The target was YxiS, from Bacillaceae.

Target sequence: MKDRVIENYQRDEEMMILIFAQWCVNHDLNPVDIYERAYPSQKNNEALKKAIDLTVSKEEADHIPNETLLAALSMFGNEELAFVVSEIKKKG

Starting nanobody, numbered sequentially along the chain: QLQLVESGGGLVQAGGSMRLSCAASRNIRNLEVGWHRQAPGKQRELVAKILLRLIDYADSVKGRFTISRDNTKNTVYLQMNSLKVEDTAVYYCAASVFGGGEVYWGQGTQVTVSS

The two are predicted to dock like this:
Amino acid sequence: MKDRVIENYQRDEEMMILIFAQWCVNHDLNPVDIYERAYPSQKNNEALKKAIDLTVSKEEADHIPNETLLAALSMFGNEELAFVVSEIKKKG
Amino acid sequence: QLQLVESGGGLVQAGGSMRLSCAASRNIRNLEVGWHRQAPGKQRELVAKILLRLIDYADSVKGRFTISRDNTKNTVYLQMNSLKVEDTAVYYCAASVFGGGEVYWGQGTQVTVSS
């Protein structure tokens, strides 16, 4: 039986982008730079700008597992960004 | 494992205020935490949710309810002002790891608004 309760916390694009931005902050990465590596033709992403404003310092946040971020990105079809993220963590 | 315990419910007059608390057994900083409510004969509905600095409210409570979080106490609050009889429900705290699939629920706290 599929767990439909996941839908109560709606996996909307805004929350996915926020988790991505916070993951970048936690790793001392610039979210705009990482996003542009995946989508070089997309400038001035308003959703990303809003998400960056909603992050907290890495000292205030807790660890975000790479697998959590990658799963969220794939769920919303952001495979290019998931690939860039996975490439960064391979080198780390 | 995450356990959530709600408190602060009870009986209140219409127009009054009440604050609910949701204490978590561990760090909730990166979790999406929300309040849901279920009135008799109705489906459970989202009331408010918070993830980092992202906050969202159901239209029916905007301007009257405020969700907040104290990370040092692993606690999320719901401040309810200008209460109406229609706000009468069992209020549930819920939390999830985004992308992780599992939602953790508290046992609920009854809020009764009398006219």

All structures and binding effects described here, however plausible, were computed rather than measured.

The first candidate carried R53K in CDR2. Binder Arg53 had touched target Leu54 and Val56 and hydrogen-bonded to the backbones of target Leu54 and Thr55. Predicted binding was essentially unchanged, so the starting design remained the parent sequence. Lys53 kept the backbone-to-backbone bond with target Leu54 and traded the Thr55 bond for packing, suggesting that either long, positive side chain could serve.

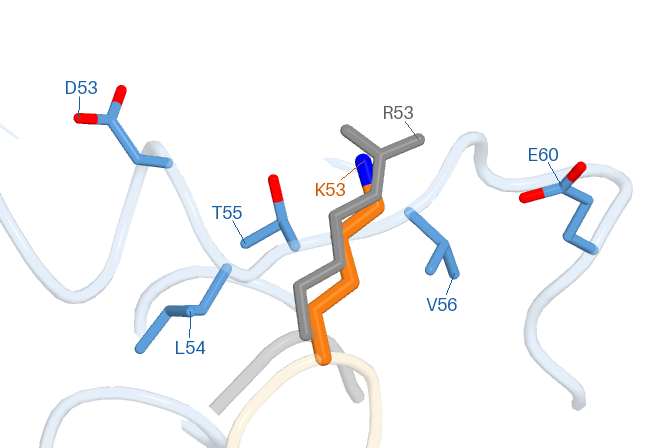
R53K, with the old side chain in gray, the new one in orange, and target residues including Leu54, Thr55 and Val56 in blue. These views use one predicted model apiece and draw its polar contacts as dashes; some don't hold up in repeat predictions, and the text doesn't count them.

E32L+L51D changed binder Glu32, which lay against target Tyr9 and Met15, and Leu51, which met target Met15, Leu18 and Ile19. The pair greatly underperformed the parent in silico and was dropped. No reliable binding mode emerged. Burying aspartate against a hydrophobic patch was a plausible cause, though the changes were not separated.

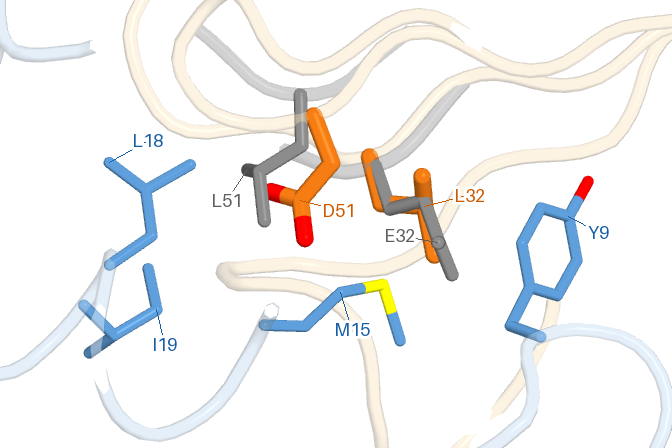
E32L+L51D laid onto the parent's pose, near target Tyr9, Met15, Leu18 and Ile19.

Next came R29G+N30H+V33P+L54F. Binder Arg29 and Asn30 had engaged the target loop around Asp62, Val33 had no steady partner, and binder Leu54 had touched target Glu14, Met15, Leu18 and Leu54. The set was predicted to impair binding severely and was discarded. The nanobody could not be placed with confidence, leaving the responsible change unknown.

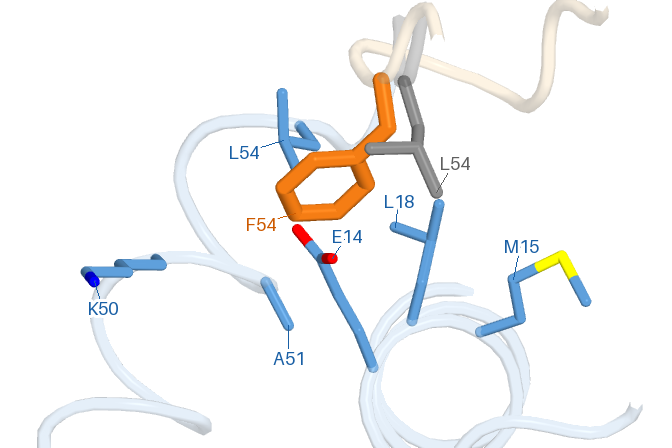
L54F overlaid on the parent's pose, beside target Glu14, Met15, Leu18 and Leu54.

V103T altered a CDR3 valine that rested on target Val5. This candidate performed on a par with the parent in silico and was not adopted. Thr103 made no lasting contact, while binder Asp56 gained one with target Arg11. The valine's contact probably contributed little.

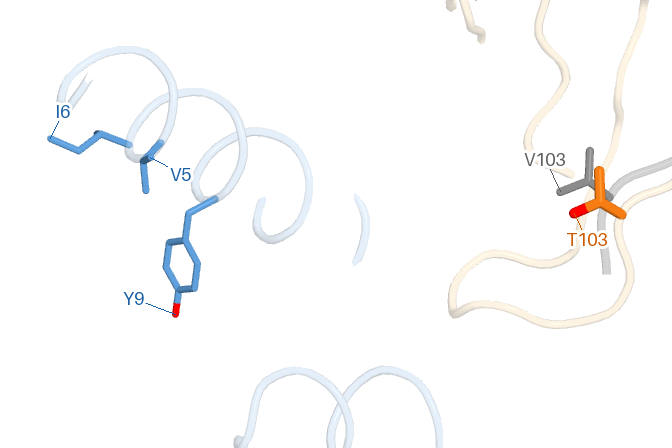
V103T near target Val5, Ile6 and Tyr9.

L52F+G100S replaced binder Leu52, which touched target Leu18 and Gln22, and Gly100, which had no steady contact. It outperformed the parent in silico and became the new parent sequence. Phe52 kept both partners and also reached target Ile19 and Val56, although binder Asn30 lost touch with target Ile64. Ser100 found no partner, so the ring's wider hydrophobic coverage was the likelier explanation, but neither change was tested alone.

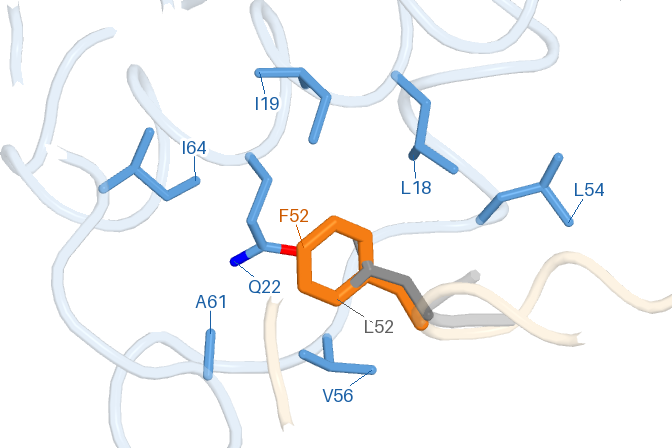
L52F among target Leu18, Ile19, Gln22 and Val56.

F52L+G99S removed that ring from its site and changed Gly99 in CDR3, which only grazed target Ala71 and Met75. The pair was predicted to impair binding, and the parent stood. Leu52 no longer reached target Ile19 or Val56, Ser99 touched target Thr68, and binder Lys49 came near the similarly charged target Arg11. The result fitted a useful role for Phe52 without isolating it.

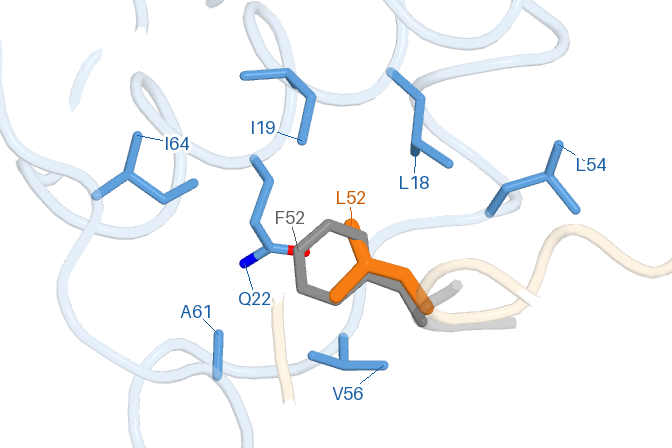
F52L among target Leu18, Ile19, Gln22 and Val56.

N30F+F52L+R53Y+G99M altered the same two positions, along with binder Asn30, bonded to the backbone of target Asp62 and His63, and Arg53, lying along target Leu54 to Val56. In silico it underperformed by a wide margin, and nothing was kept. With no dependable model of the complex, the loss could not be assigned to any one change.

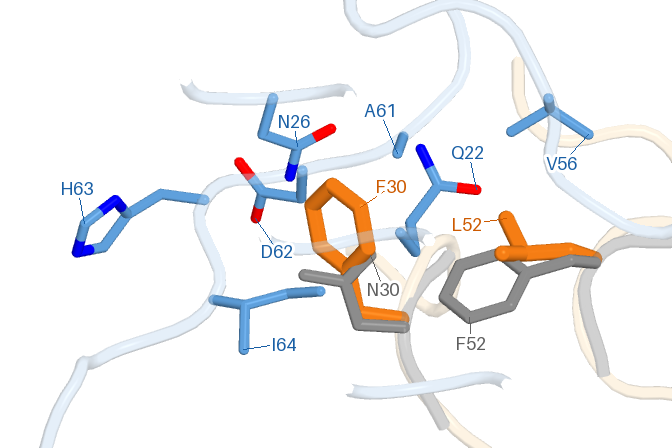
N30F+F52L laid onto the parent's pose, near target Gln22, Val56, Asp62 and His63.

In N27D+R29H+E32R+L54V, binder Asn27 had hydrogen-bonded to target Asp62, and Arg29 had brushed the same loop. Binder Glu32 and Leu54 had shared target Met15, the leucine also meeting target Leu18 and Leu54. Predicted binding was badly impaired, so the parent was retained. No convincing arrangement was found. Repulsion between the new Asp27 and target Asp62 was one possibility among several.

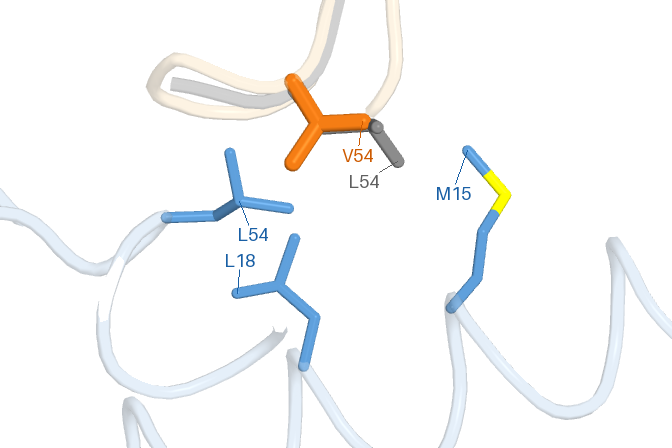
L54V overlaid on the parent's pose, beside target Met15, Leu18 and Leu54.

L51K put a positive charge where the binder's leucine had rested on target Met15 and Leu18. It underperformed in silico and was set aside. Lys51 kept both contacts, but binder Glu32 lost target Met15, binder Phe52 lost target Ile19, and binder Lys49 approached target Arg11. Binder Arg29 gained contacts with target Glu60 and Ala61. Lysine's carbon chain could apparently mimic leucine, while its charge probably suited the hydrophobic patch poorly.

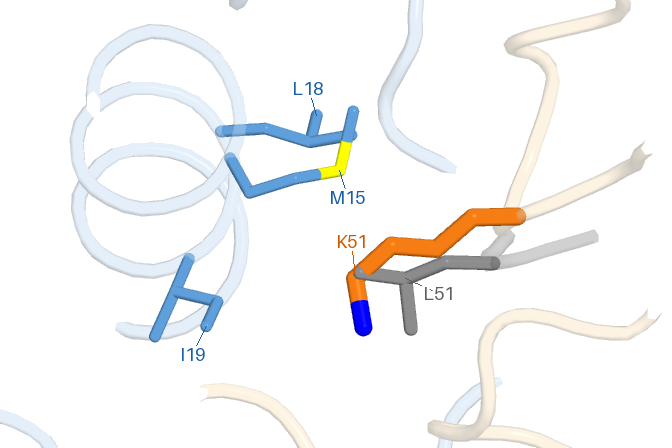
L51K beside target Met15, Leu18 and Ile19.

G99M, on its own, added a side chain where glycine had skimmed target Ala71 and Met75. The change was predicted to improve binding and entered the parent sequence. Met99 settled against target Ala72, Met75 and Phe76, probably burying nonpolar helix surface that glycine had left open. Elsewhere, binder Arg29 met target Ala61, and Glu32 formed a salt bridge with target Arg11, though binder Lys49 also brought its positive charge near that arginine.

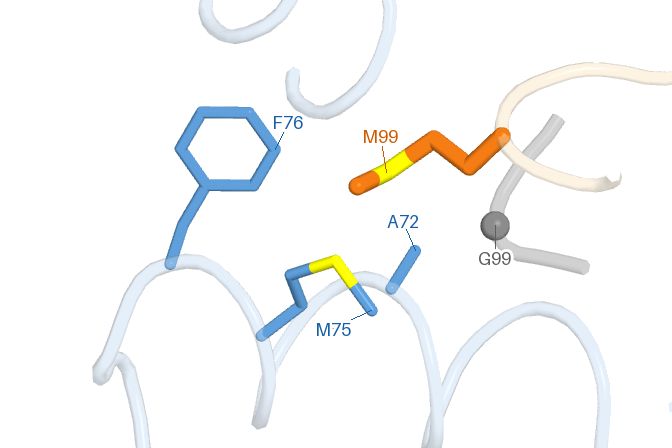
G99M beside target Ala72, Met75 and Phe76.

R29Y+L54K+F98Y+M99Q spanned all three CDRs. Binder Arg29 had touched target Ala61, and binder Leu54 had met target Arg11, Leu18 and Leu54. In CDR3, Phe98 had covered target Asp12, Met15, Met16, Ile19 and Ala72, next to Met99 on its helix patch. The candidate heavily underperformed in silico and was rejected. The nanobody shifted, with Tyr98 losing Asp12 and both methionines, and Gln99 exchanging its packing for a hydrogen bond to target Thr68. Adding polar groups at several hydrophobic contacts was the likely cost.

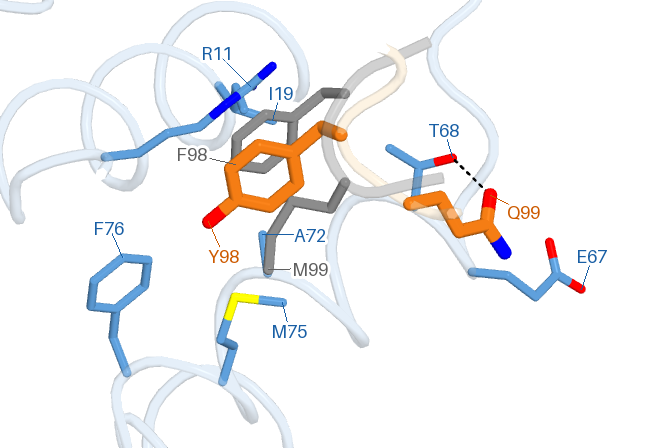
F98Y+M99Q with target Arg11, Ile19, Thr68, Ala72, Met75 and Phe76.

R29N+D56Y replaced binder Arg29, on target Ala61, and Asp56, which by then formed a salt bridge with target Arg11. Binding was predicted to be impaired, and neither change was kept. Asn29 still touched Ala61 and bonded to the backbone of target Glu60, but Tyr56 had no steady partner. Binder Asn27 also lost its bond to target Asp62, and binder Leu54 its contact with Arg11. These losses may have outweighed the new bond.

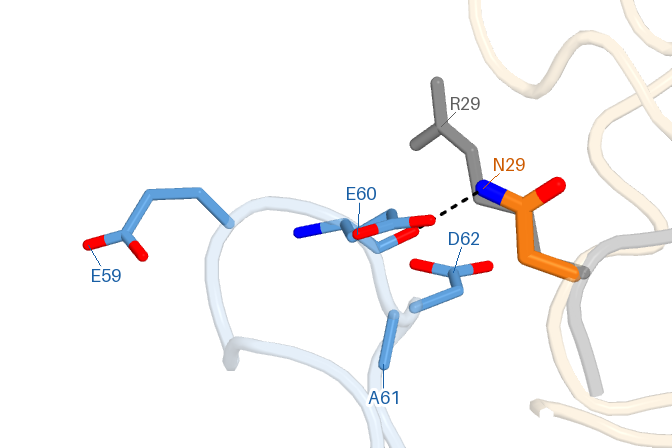
R29N beside target Glu59, Glu60, Ala61 and Asp62.

N27H+R53T changed binder Asn27, hydrogen-bonded to target Asp62, and Arg53, stretched along target Leu54, Thr55 and Val56. It underperformed sharply in silico, leaving the parent in place. The modelled complex was too uncertain to show whether one change or both had done the damage.

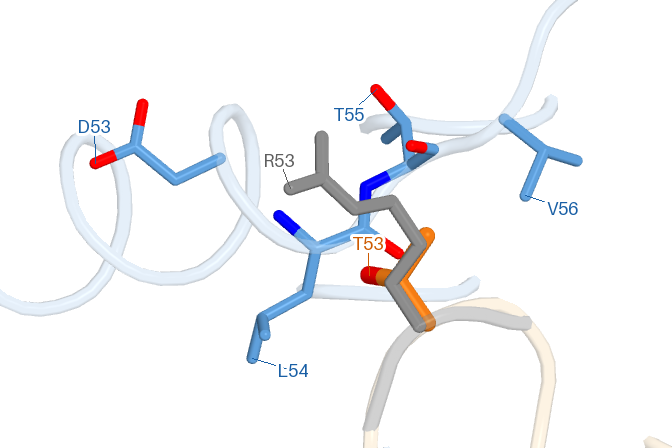
R53T laid onto the parent's pose, near target Asp53, Leu54, Thr55 and Val56.

F52T+R53N+L54I+D56E rewrote much of CDR2, whose residues had covered target Leu18, Ile19, Gln22 and Leu54 to Val56 and had paired with target Arg11. A large impairment of binding was predicted, and the candidate was dropped. It gave no trustworthy placement. Shrinking the side chains at binder positions 52 and 53 may have removed needed packing, but the individual effects were unresolved.

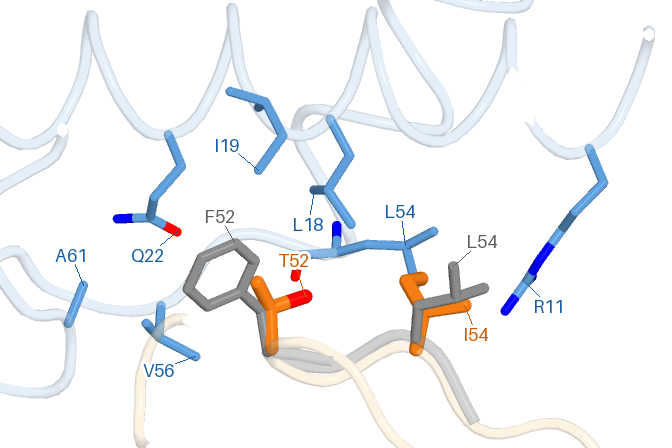
F52T+L54I overlaid on the parent's pose, with target Arg11, Leu18, Ile19, Gln22 and Val56.

R53V changed only the binder arginine that lay along target Leu54 to Val56 and paired its backbone with that of target Leu54. It drastically underperformed in silico and was not carried forward. No clear binding mode remained. Since lysine had been tolerated, the position seemed to need length, positive charge or both, and valine's branching near the backbone may also have disturbed the loop.

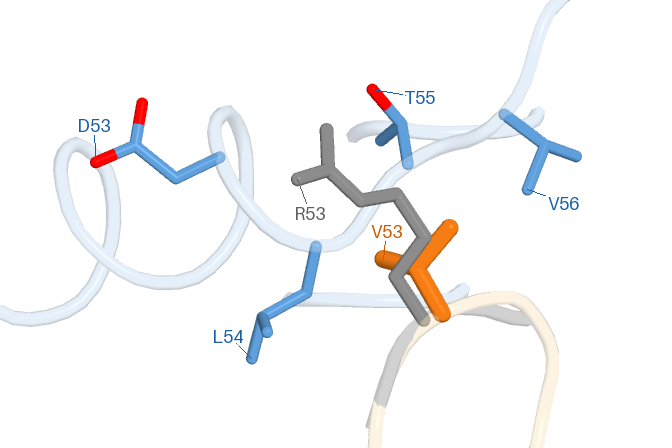
R53V laid onto the parent's pose, near target Asp53, Leu54, Thr55 and Val56.

L51D, this time alone, replaced the binder leucine on target Met15 and Leu18. It was predicted to impair binding greatly, so Leu51 stayed. The nanobody adopted a different pose, in which Asp51 formed a salt bridge with target Arg11. Together with L51K, this suggested that the patch disfavored either charge, especially on a short side chain with little carbon to bury.

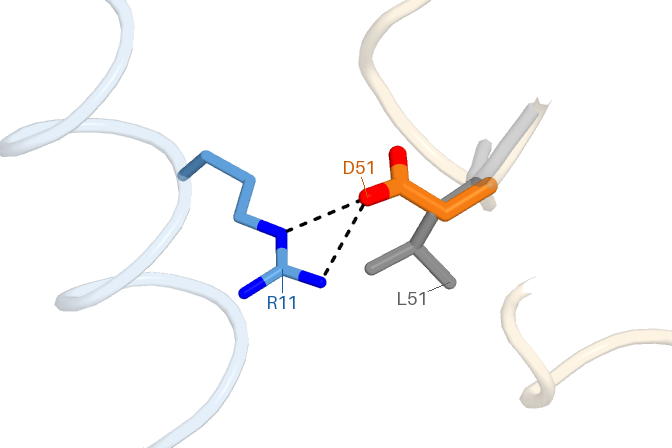
L51D and target Arg11, with the parent binder laid onto the candidate's pose.

L54I swapped in an isomer for the binder leucine that touched target Arg11, Leu18 and Leu54. The candidate underperformed markedly in silico and was discarded. Ile54 still met both target leucines and lost only Arg11, which hardly explained so large an effect. Branching closer to the backbone may have fitted this part of CDR2 poorly.

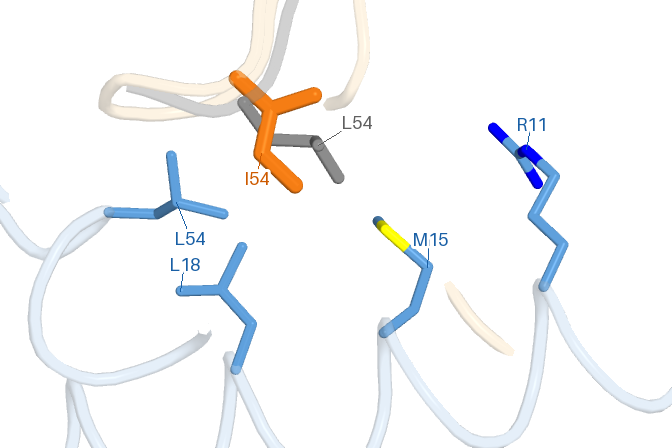
L54I among target Arg11, Met15, Leu18 and Leu54.

In L31D+E32D+R53K+V97L, binder Leu31 and Val97 had lacked steady contacts. Glu32 had paired with target Arg11 and touched target Met15, while Arg53 had run along target Leu54 to Val56. The candidate outperformed the parent in silico and replaced it. Asp32 kept Met15 but lost the salt bridge, Lys53 preserved the arginine's contacts, and Asp31 and Leu97 had no steady partners. The contacts did not explain the gain, and R53K alone had earlier been neutral.

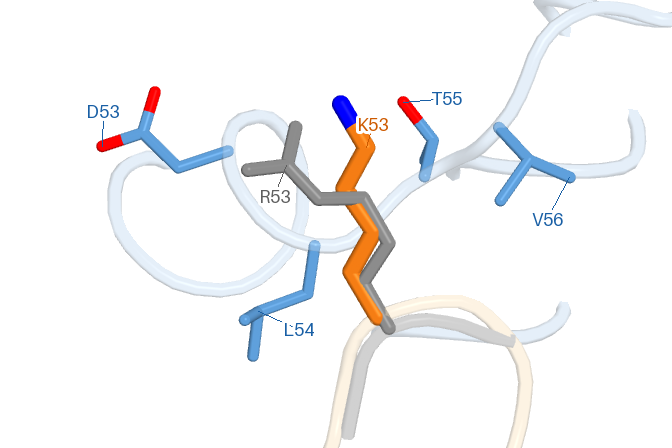
R53K beside target Asp53, Leu54, Thr55 and Val56.

That candidate was the best overall. Carrying L31D+E32D+L52F+R53K+V97L+G99M+G100S, it far outperformed the starting nanobody in silico, and its interface was predicted with confidence.

Final sequence: QLQLVESGGGLVQAGGSMRLSCAASRNIRNDDVGWHRQAPGKQRELVAKILFKLIDYADSVKGRFTISRDNTKNTVYLQMNSLKVEDTAVYYCAASLFMSGEVYWGQGTQVTVSS

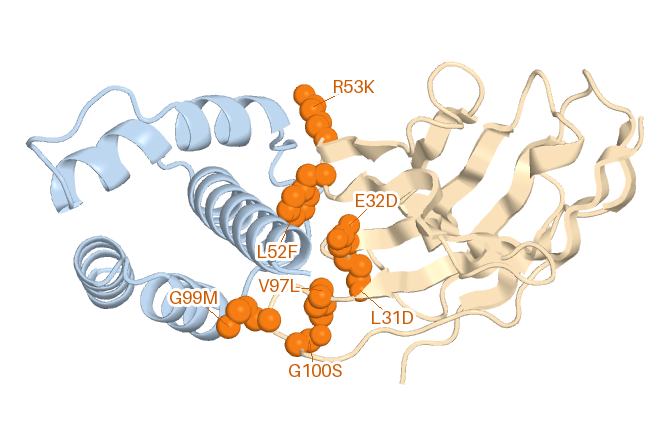
The final complex, with the target in pale blue, the binder in pale orange, and side chains that differ from the start as orange spheres.

Overall, the predictions favored hydrophobic side chains over the target's helices. In CDR2, this meant Leu51 on target Met15 and Leu18, an aromatic Phe52 reaching target Ile19 and Val56, and leucine specifically at position 54, against target Leu18 and Leu54. In CDR3, the best design retained Phe98 over target Met15, Met16 and Ile19 and placed Met99 on target Ala71, Ala72 and Met75. G99M was the only change to improve predicted binding when tested alone.

Along the target's loops, the predictions favored a long, positive residue at binder position 53, either arginine or lysine, with its backbone bonded to target Leu54. Binder Asn27 and Asn30 supplied hydrogen bonds around target Asp62 and His63, although neither was varied alone. Salt bridges to target Arg11 appeared less essential, since the best design did without them.

The changes to avoid, on these predictions, were a charge at binder position 51, valine at 53 and isoleucine at 54. Evidence from combined changes also argued, less firmly, against a smaller side chain at 52 and more polar ones at 98 and 99.